# Fitting a helical minibinder to an Agathobacter sigma-70 region 2 protein

The target is an RNA polymerase sigma-70 region 2 domain-containing protein from Agathobacter, or possibly one domain of it: MNEKISDQKIVRHYLDRLESAILETKNKYGKLINLIAYNILCSKNDADEYENDTYLNVWNSIPPNEPENLKAYCLRISRNLAIKRYRYNSAQKRDNSKQLSLEK

The starting design is a 94-residue minibinder: EDEEDDDDEDDEDEDLEADLEWIAIIFAGFFRKIREAARDKKLDEEFVERAKARFKQILNELIENFPEDEKKEAKEIARRFWDEYDELREELRQ

Here is the predicted structure of the unmutated complex.
Amino acid sequence: MNEKISDQKIVRHYLDRLESAILETKNKYGKLINLIAYNILCSKNDADEYENDTYLNVWNSIPPNEPENLKAYCLRISRNLAIKRYRYNSAQKRDNSKQLSLEK
Amino acid sequence: EDEEDDDDEDDEDEDLEADLEWIAIIFAGFFRKIREAARDKKLDEEFVERAKARFKQILNELIENFPEDEKKEAKEIARRFWDEYDELREELRQ
């Protein structure tokens, strides 16, 4: 029998402020989130940190949110973190190049 | 007073753009991995096929979690990228 806890029960645990919800989320979706992050960041330590940031954002947003699909919710948060990191890195590269040019 | 006074803006277009940008970021990561392997003299056919298989699995899993109305466009973008990469790879074999 598949005995994995349901998304609805995990969301209820978040709403009840039970920290076990984080581990339950990781047990179901952590491999996927980490794999995506690793292929973007090329570092296990960075991917682990990224995964943990995803859970922190989920923990801080439930409540008030009550997603019906926890997997999609986690992936959307993970997506937004990846985009912010990518845009920040791109802006930093342009800033550094422009600053080096102007210093002369 | 049944005026829809809570007609909040819907950011569905931003979600689509973000989902497509996420796909583009993933493909940029794939190309970087290939380019670095080539620079390090580690690029061979087995490395490429393993990397393609892994990234295809990631993209399939990701896109299956997109809203249904995004899936067709997302799959087409991914297909086009793999076609363009395969064409580039054929040119480099010369």

The site is mostly helical. The target offers a hydrophobic patch that includes L32, L35, I36, I40, L75 and I83, bordered by polar N39 and positively charged K71, R76, R79 and R87. The binder meets it with helix 1, using positions 15 to 26, and helix 2, using positions 54 to 65.

Every structure and outcome here comes from computer prediction, with no experimental confirmation. Each round alters the running best and is compared with it, and only improvements are carried forward.

## The charged edges

Round 1 makes two changes in helix 1, D19H and E21S. For this variant, the predicted affinity declines steeply. The binder's D19 forms a salt bridge with the target's R79, while its E21 pairs with R87 and rests against I83. The variant removes both negative charges and has no reliable docked position, so its new contacts are unknown. This round cannot separate the two changes.

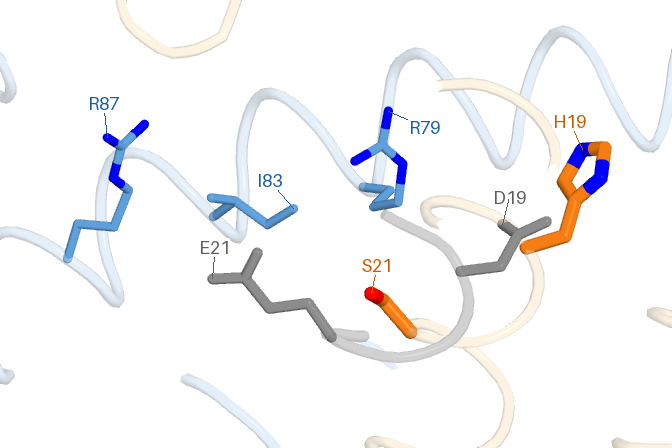
D19H and E21S near the target's R79, I83 and R87, with old side chains in gray, new ones in orange and target residues in blue. These views use one predicted model apiece and draw its polar contacts as dashes; the description keeps to bonds found in a majority of the models.

Round 2 tries E61R in helix 2. With this change, the complex is expected to be much less stable. The binder's E61 lies against the target's L32 and makes a salt bridge with K71. The model cannot place the arginine variant with confidence, plausibly because two positive charges would now face each other.

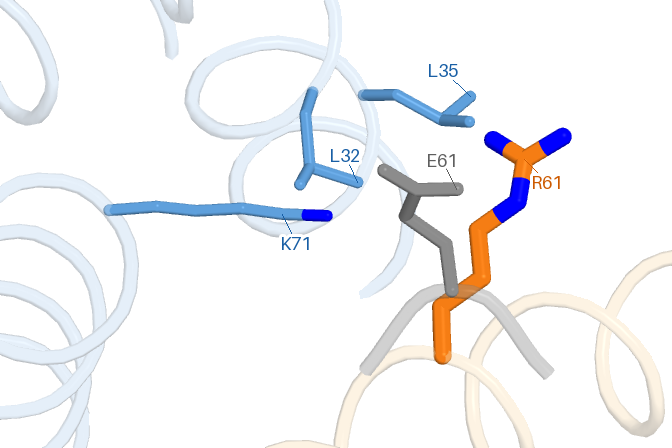
E61R beside the target's L32, L35 and K71.

Round 3 tests E61N at the same spot. Modelled engagement of the target wanes, and again no dependable pose emerges. Asparagine is neutral and shorter than glutamate, so it avoids repelling the target's K71 but cannot form the salt bridge. A drop for a neutral residue and a larger one for a positive residue suggest that the negative charge matters here.

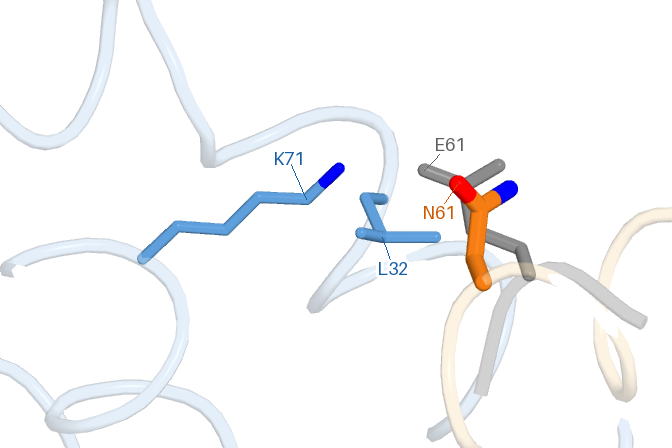
E61N with the target's L32 and K71.

## The middle of the site and its flanks

Round 4 brings W22D to helix 1. The computed affinity falls sharply. The binder's W22 sits centrally, against the target's I36, L75 and R79, and with aspartate the docking becomes uncertain. An acid might seem a natural partner for R79, but this one gives up a broad ring and would put a charge among hydrophobic side chains.

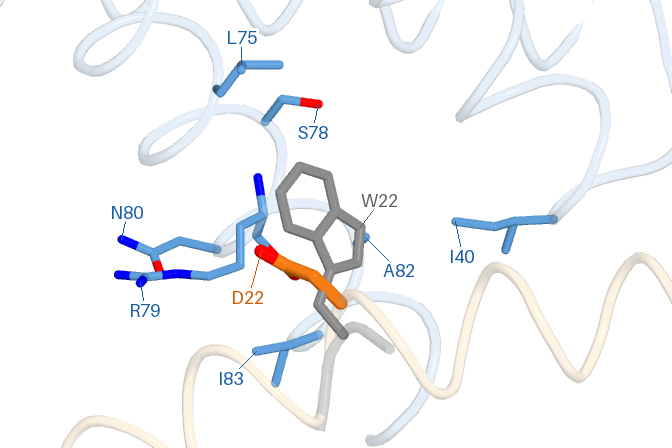
W22D laid onto the earlier pose, among target residues including I40, L75, R79 and I83.

Round 5 reverses a charge in helix 2 with R54E. The complex is predicted to be about as stable as before. The binder's R54 donates a hydrogen bond to the target's N39, whereas glutamate only grazes L35 and N39. Elsewhere, the binder's R32 gains a contact with the target's C42. The hydrogen bond appears dispensable, and the running best keeps R54.

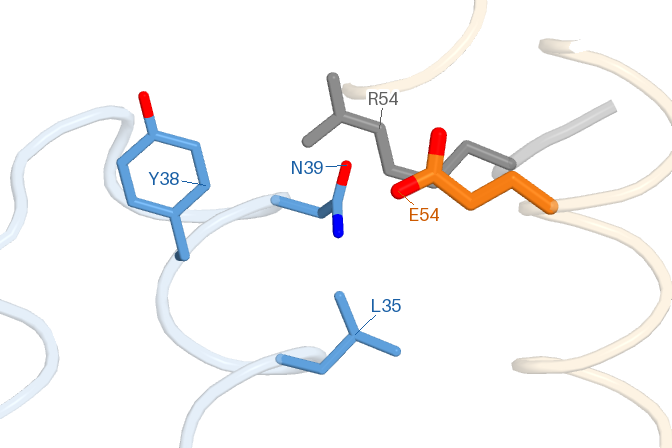
R54E near the target's L35, Y38 and N39.

Round 6 lengthens a helix 1 side chain by one carbon with D15E. Predicted engagement intensifies, and this variant becomes the running best. The binder's D15 has salt bridges to the target's R76 and R79, plus a backbone hydrogen bond with R79. E15 keeps only the R79 salt bridge, so the contacts do not explain the gain. Glutamate's greater comfort in a helix may contribute.

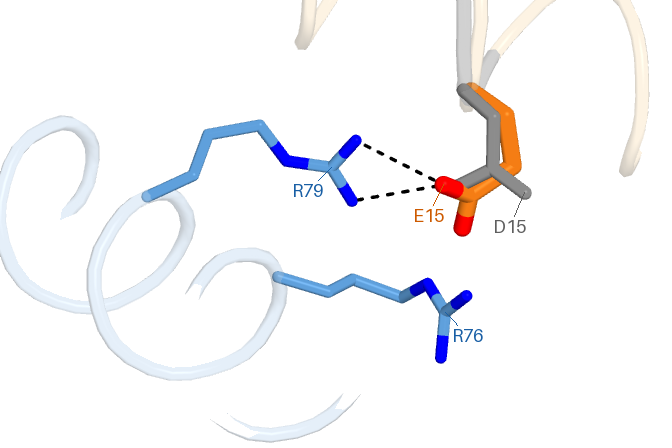
D15E facing the target's R76 and R79.

Round 7 introduces I58K in helix 2. For this variant, the modelled affinity drops a long way. The binder's I58 nestles against the target's L35, I36 and N39, while the lysine version finds no convincing position. Burying a charged amine against leucine and isoleucine would cost it its surrounding water, a likely reason for the loss.

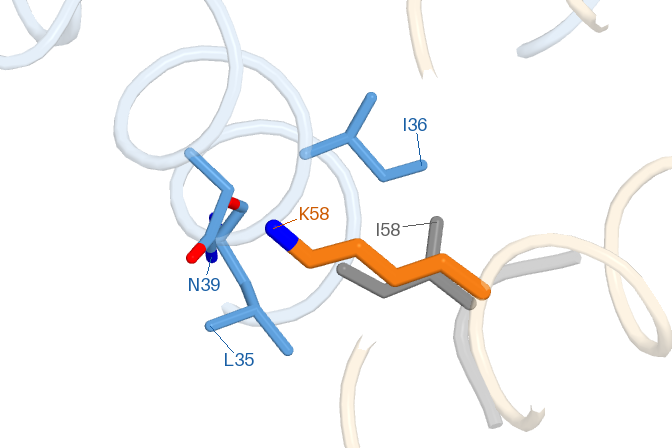
I58K laid onto the earlier pose, by the target's L35, I36 and N39.

Round 8 returns to the center with W22E. If the binder takes this change, the complex is expected to be far less stable. In the running best, W22 leans on the target's L75 and R79, and the glutamate variant cannot be docked reliably. It fares poorly just as aspartate does, so extra reach seems no remedy for an acid in these greasy surroundings.

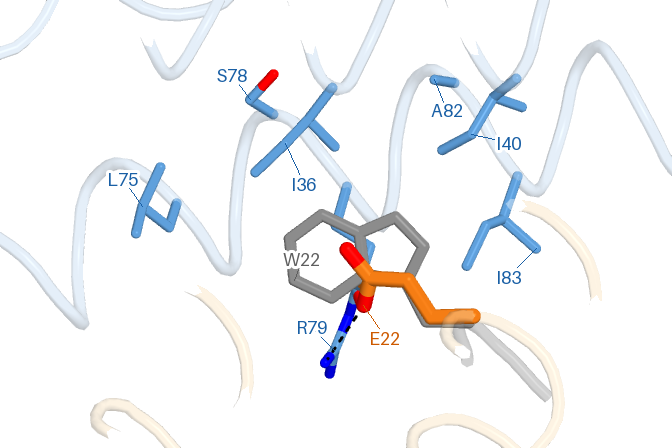
W22E among target residues including I36, L75, R79 and A82.

Round 9 combines W22Q in helix 1 with N65E in helix 2. Computed engagement weakens greatly. Both original binder residues touch the target's L75, and W22 also meets R79, but the variant's placement is too uncertain to read. Losing the ring would fit the earlier results at position 22, although the new charge at 65 could also be responsible.

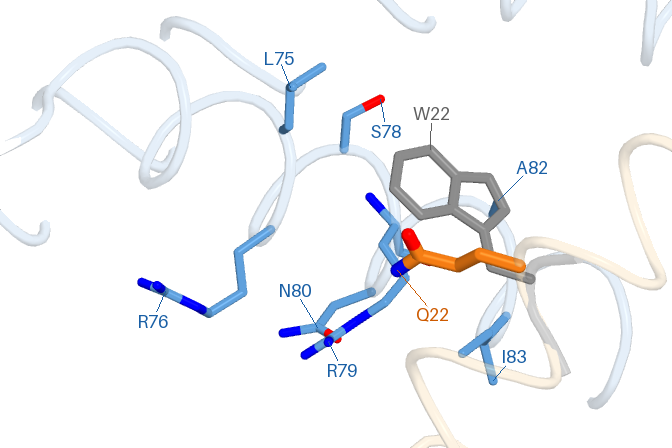
W22Q laid onto the earlier pose, near target residues including L75, R79 and I83.

## Around the rim

Round 10 tries N60K in helix 2. The predicted affinity holds steady. Neither asparagine nor lysine makes a lasting contact with the target, which probably explains why a positive charge is tolerated here but not next door at binder position 61. The running best retains N60.

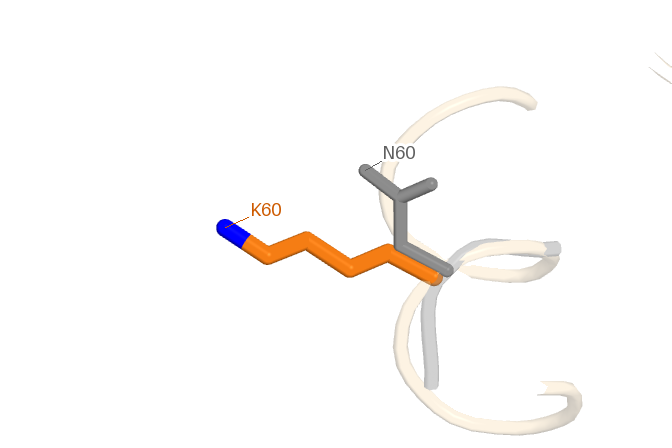
N60K with the old binder laid onto the new pose and no target residue close enough to draw.

Round 11 revisits helix 1 with E15Y. The modelled complex becomes less stable. The binder's E15 has a salt bridge to the target's R79, and tyrosine instead lies against R76 and R79. Aromatic rings can pair well with arginine, but here that seems a poor trade for charge attraction.

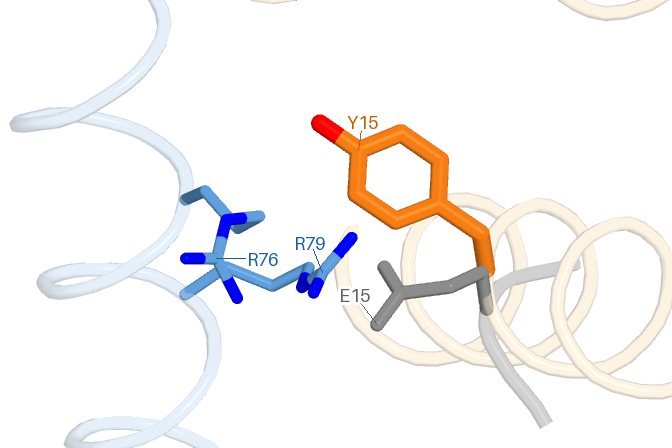
E15Y alongside the target's R76 and R79.

Round 12 extends an amide in helix 2 with N65Q. Predicted engagement persists essentially unchanged. The binder's N65 touches the target's L75. Glutamine keeps that contact, adds K71 and A72, and hydrogen-bonds to N69 in a loop. More contacts bring no evident benefit, perhaps because ordering a longer side chain has its own cost. N65 stays.

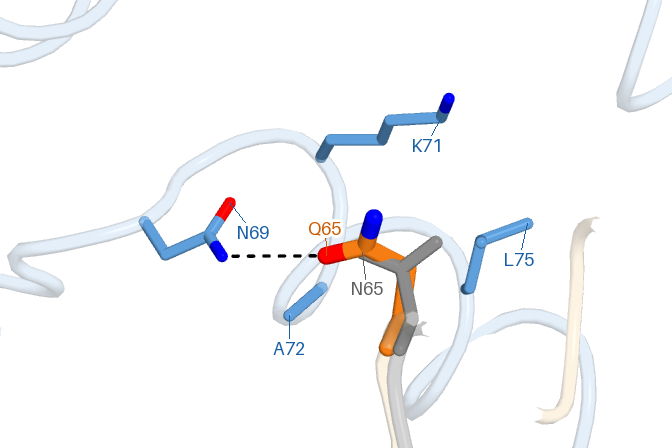
Position 65 of the binder, changed by N65Q, near the target's N69, K71, A72 and L75.

Round 13 makes E21S on its own. The computed affinity declines sharply. The binder's E21 touches the target's I83 and pairs with R87, and with serine no trustworthy pose remains. Serine is uncharged, offers little nonpolar surface and is a poor helix former. This change alone could account for round 1, leaving the effect of D19H unknown.

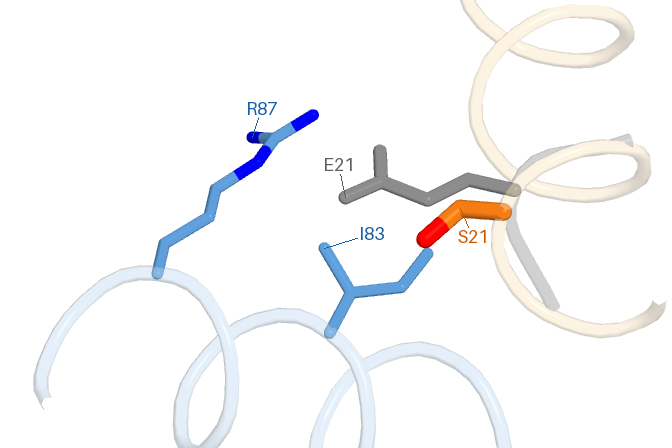
E21S laid onto the earlier pose, next to the target's I83 and R87.

Round 14 tests E21A. With alanine, the complex is expected to be roughly as stable as before. The salt bridge to the target's R87 disappears, but the contact with I83 survives. The lost charge is therefore unlikely to explain serine's result. What glutamate and alanine share is a liking for helices and some nonpolar surface to set against I83. The running best keeps E21.

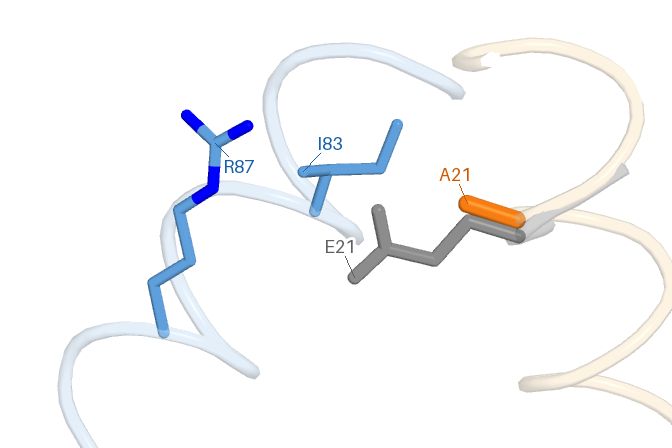
E21A by the target's I83 and R87.

## Helix 1 along the hydrophobic patch

Round 15 pairs I26V with R32T, both in helix 1. Modelled engagement strengthens, and both changes enter the running best. Like isoleucine, V26 rests on the target's I40, and it adds a backbone hydrogen bond with N39. The binder's R32 had hydrogen-bonded to the backbone of I40, while T32 has no consistent contact. The binder's I25 also picks up the target's A82. The helix may be sitting more snugly, but neither change can be credited alone.

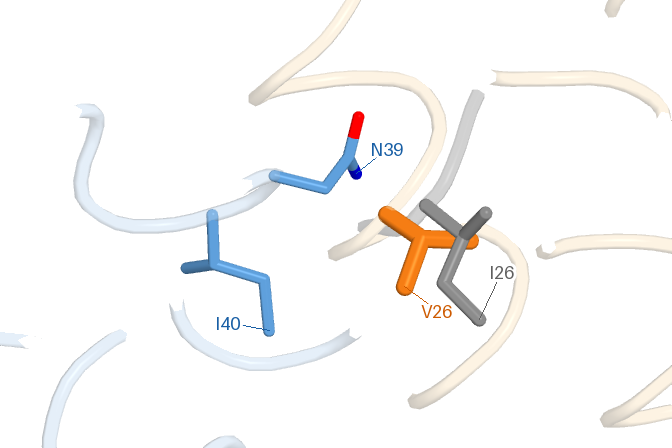
I26V against the target's N39 and I40.

Round 16 applies A18E and V26A to helix 1. For this variant, the predicted affinity falls steeply. The binder's A18 touches the target's R79. E18 keeps that contact and adds a salt bridge to it, reaches I83, and is joined by new packing of the binder's D19 on R79. Meanwhile, A26 retains the backbone bond with the target's N39 but loses I40, and the binder's I25 loses A82. Lost hydrophobic packing may outweigh the new charge pair, or the larger residue at 18 may nudge the helix out of place.

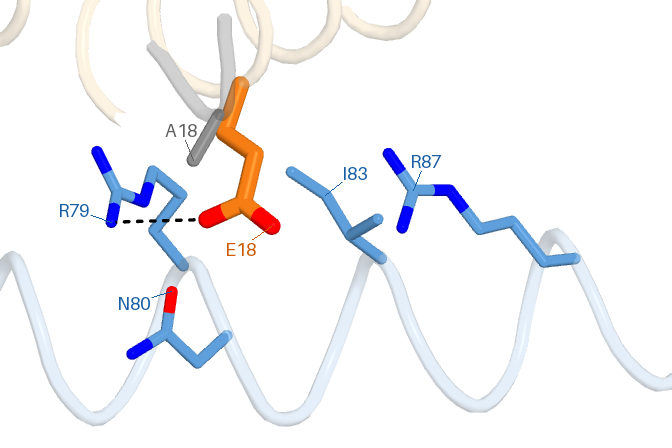
A18E near the target's R79, N80, I83 and R87.

Round 17 makes the single change V26T. The complex is computed to be less stable. Threonine has nearly valine's shape, with a hydroxyl in place of one methyl. The backbone hydrogen bond with the target's N39 remains, but the packing on I40 goes. As alanine also loses that contact, the position seems to need a side chain that is both nonpolar and large enough.

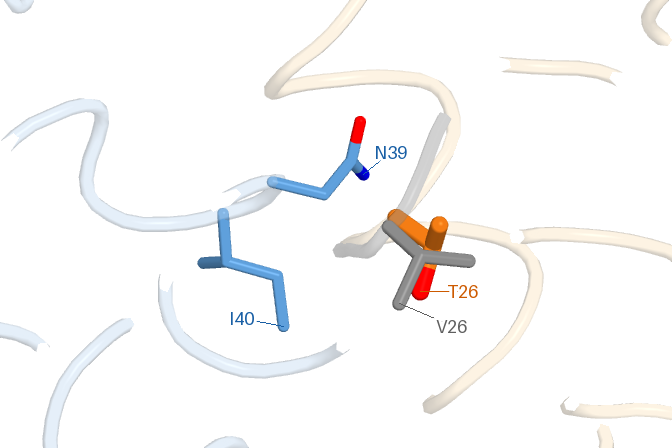
V26T beside the target's N39 and I40.

Round 18 combines D19Y and I25F in helix 1. Expected engagement wanes dramatically. The binder's D19 supplies a salt bridge to the target's R79, and its I25 fits among I40, A82, I83 and Y86. With two rings in their place, the model settles on no reliable pose. The lost charge, crowding at position 25, or both could be the cause.

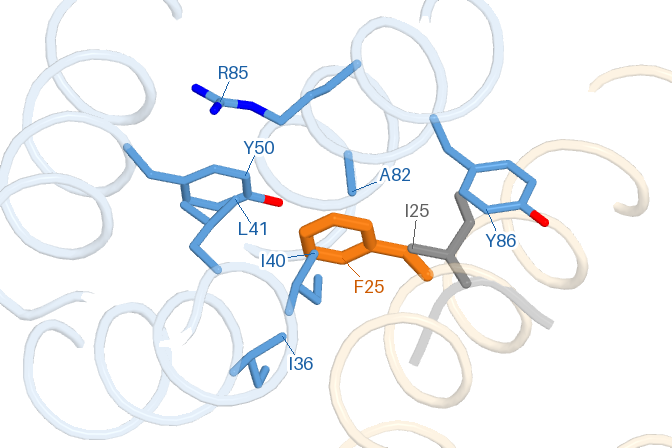
I25F laid onto the earlier pose, among target residues including I40, A82 and Y86.

Round 19 tries W22F. The predicted affinity improves greatly, and the variant becomes the running best. The binder's W22 contacts the target's I36, L75 and R79, while F22 keeps I36 and R79 and exchanges L75 for A82. Unlike the polar replacements tried here, phenylalanine preserves a hydrophobic ring, and its smaller size may let it settle more neatly.

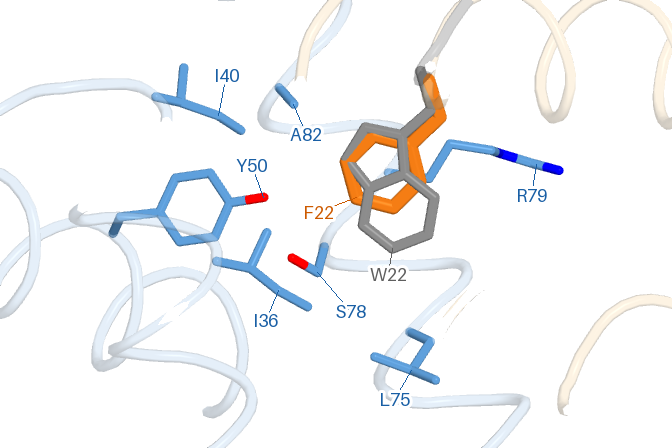
W22F among target residues including I36, L75, R79 and A82.

## The whole interface

The best design overall carries D15E, W22F, I26V and R32T. It is predicted to bind much better than the start, with a confidently modelled interface.

Its sequence is: EDEEDDDDEDDEDEELEADLEFIAIVFAGFFTKIREAARDKKLDEEFVERAKARFKQILNELIENFPEDEKKEAKEIARRFWDEYDELREELRQ

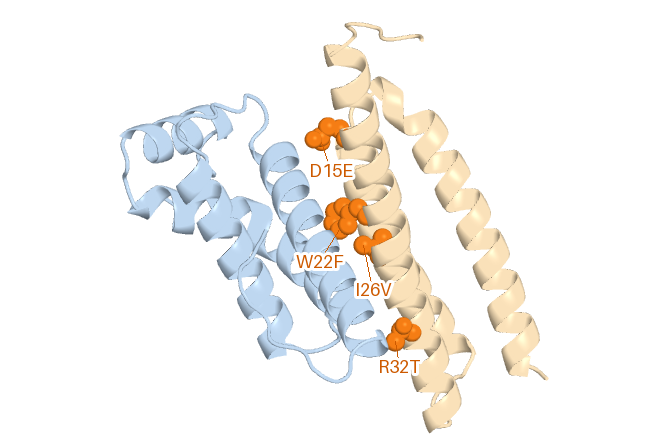
The final complex, with the target in pale blue, the binder in pale orange and side chains that differ from the start as orange spheres.

The predictions favor a compact hydrophobic center. Binder position 22 does best with phenylalanine against the target's I36, R79 and A82. Valine at binder position 26, which arrives together with T32, covers the target's I40. The binder's I25 and I58 complete the patch, though I25 is only ever changed alongside another residue.

Around that center, the predictions favor acids facing the target's positive residues: glutamate at binder position 15 for R79 and at 61 for K71. The binder's D19 also pairs with R79, but its individual worth is untested. Position 21 accepts glutamate or alanine against the target's I83, while binder positions 54, 60 and 65 each tolerate the one substitution tested there alone.

The modelled results argue against acids at binder position 22, lysine at 58, threonine at 26, serine at 21, and giving up the negative charge at 15 or 61. Extra contacts alone do not reliably help, and the predictions lean toward well-fitted nonpolar side chains in the middle with complementary charges at the edge.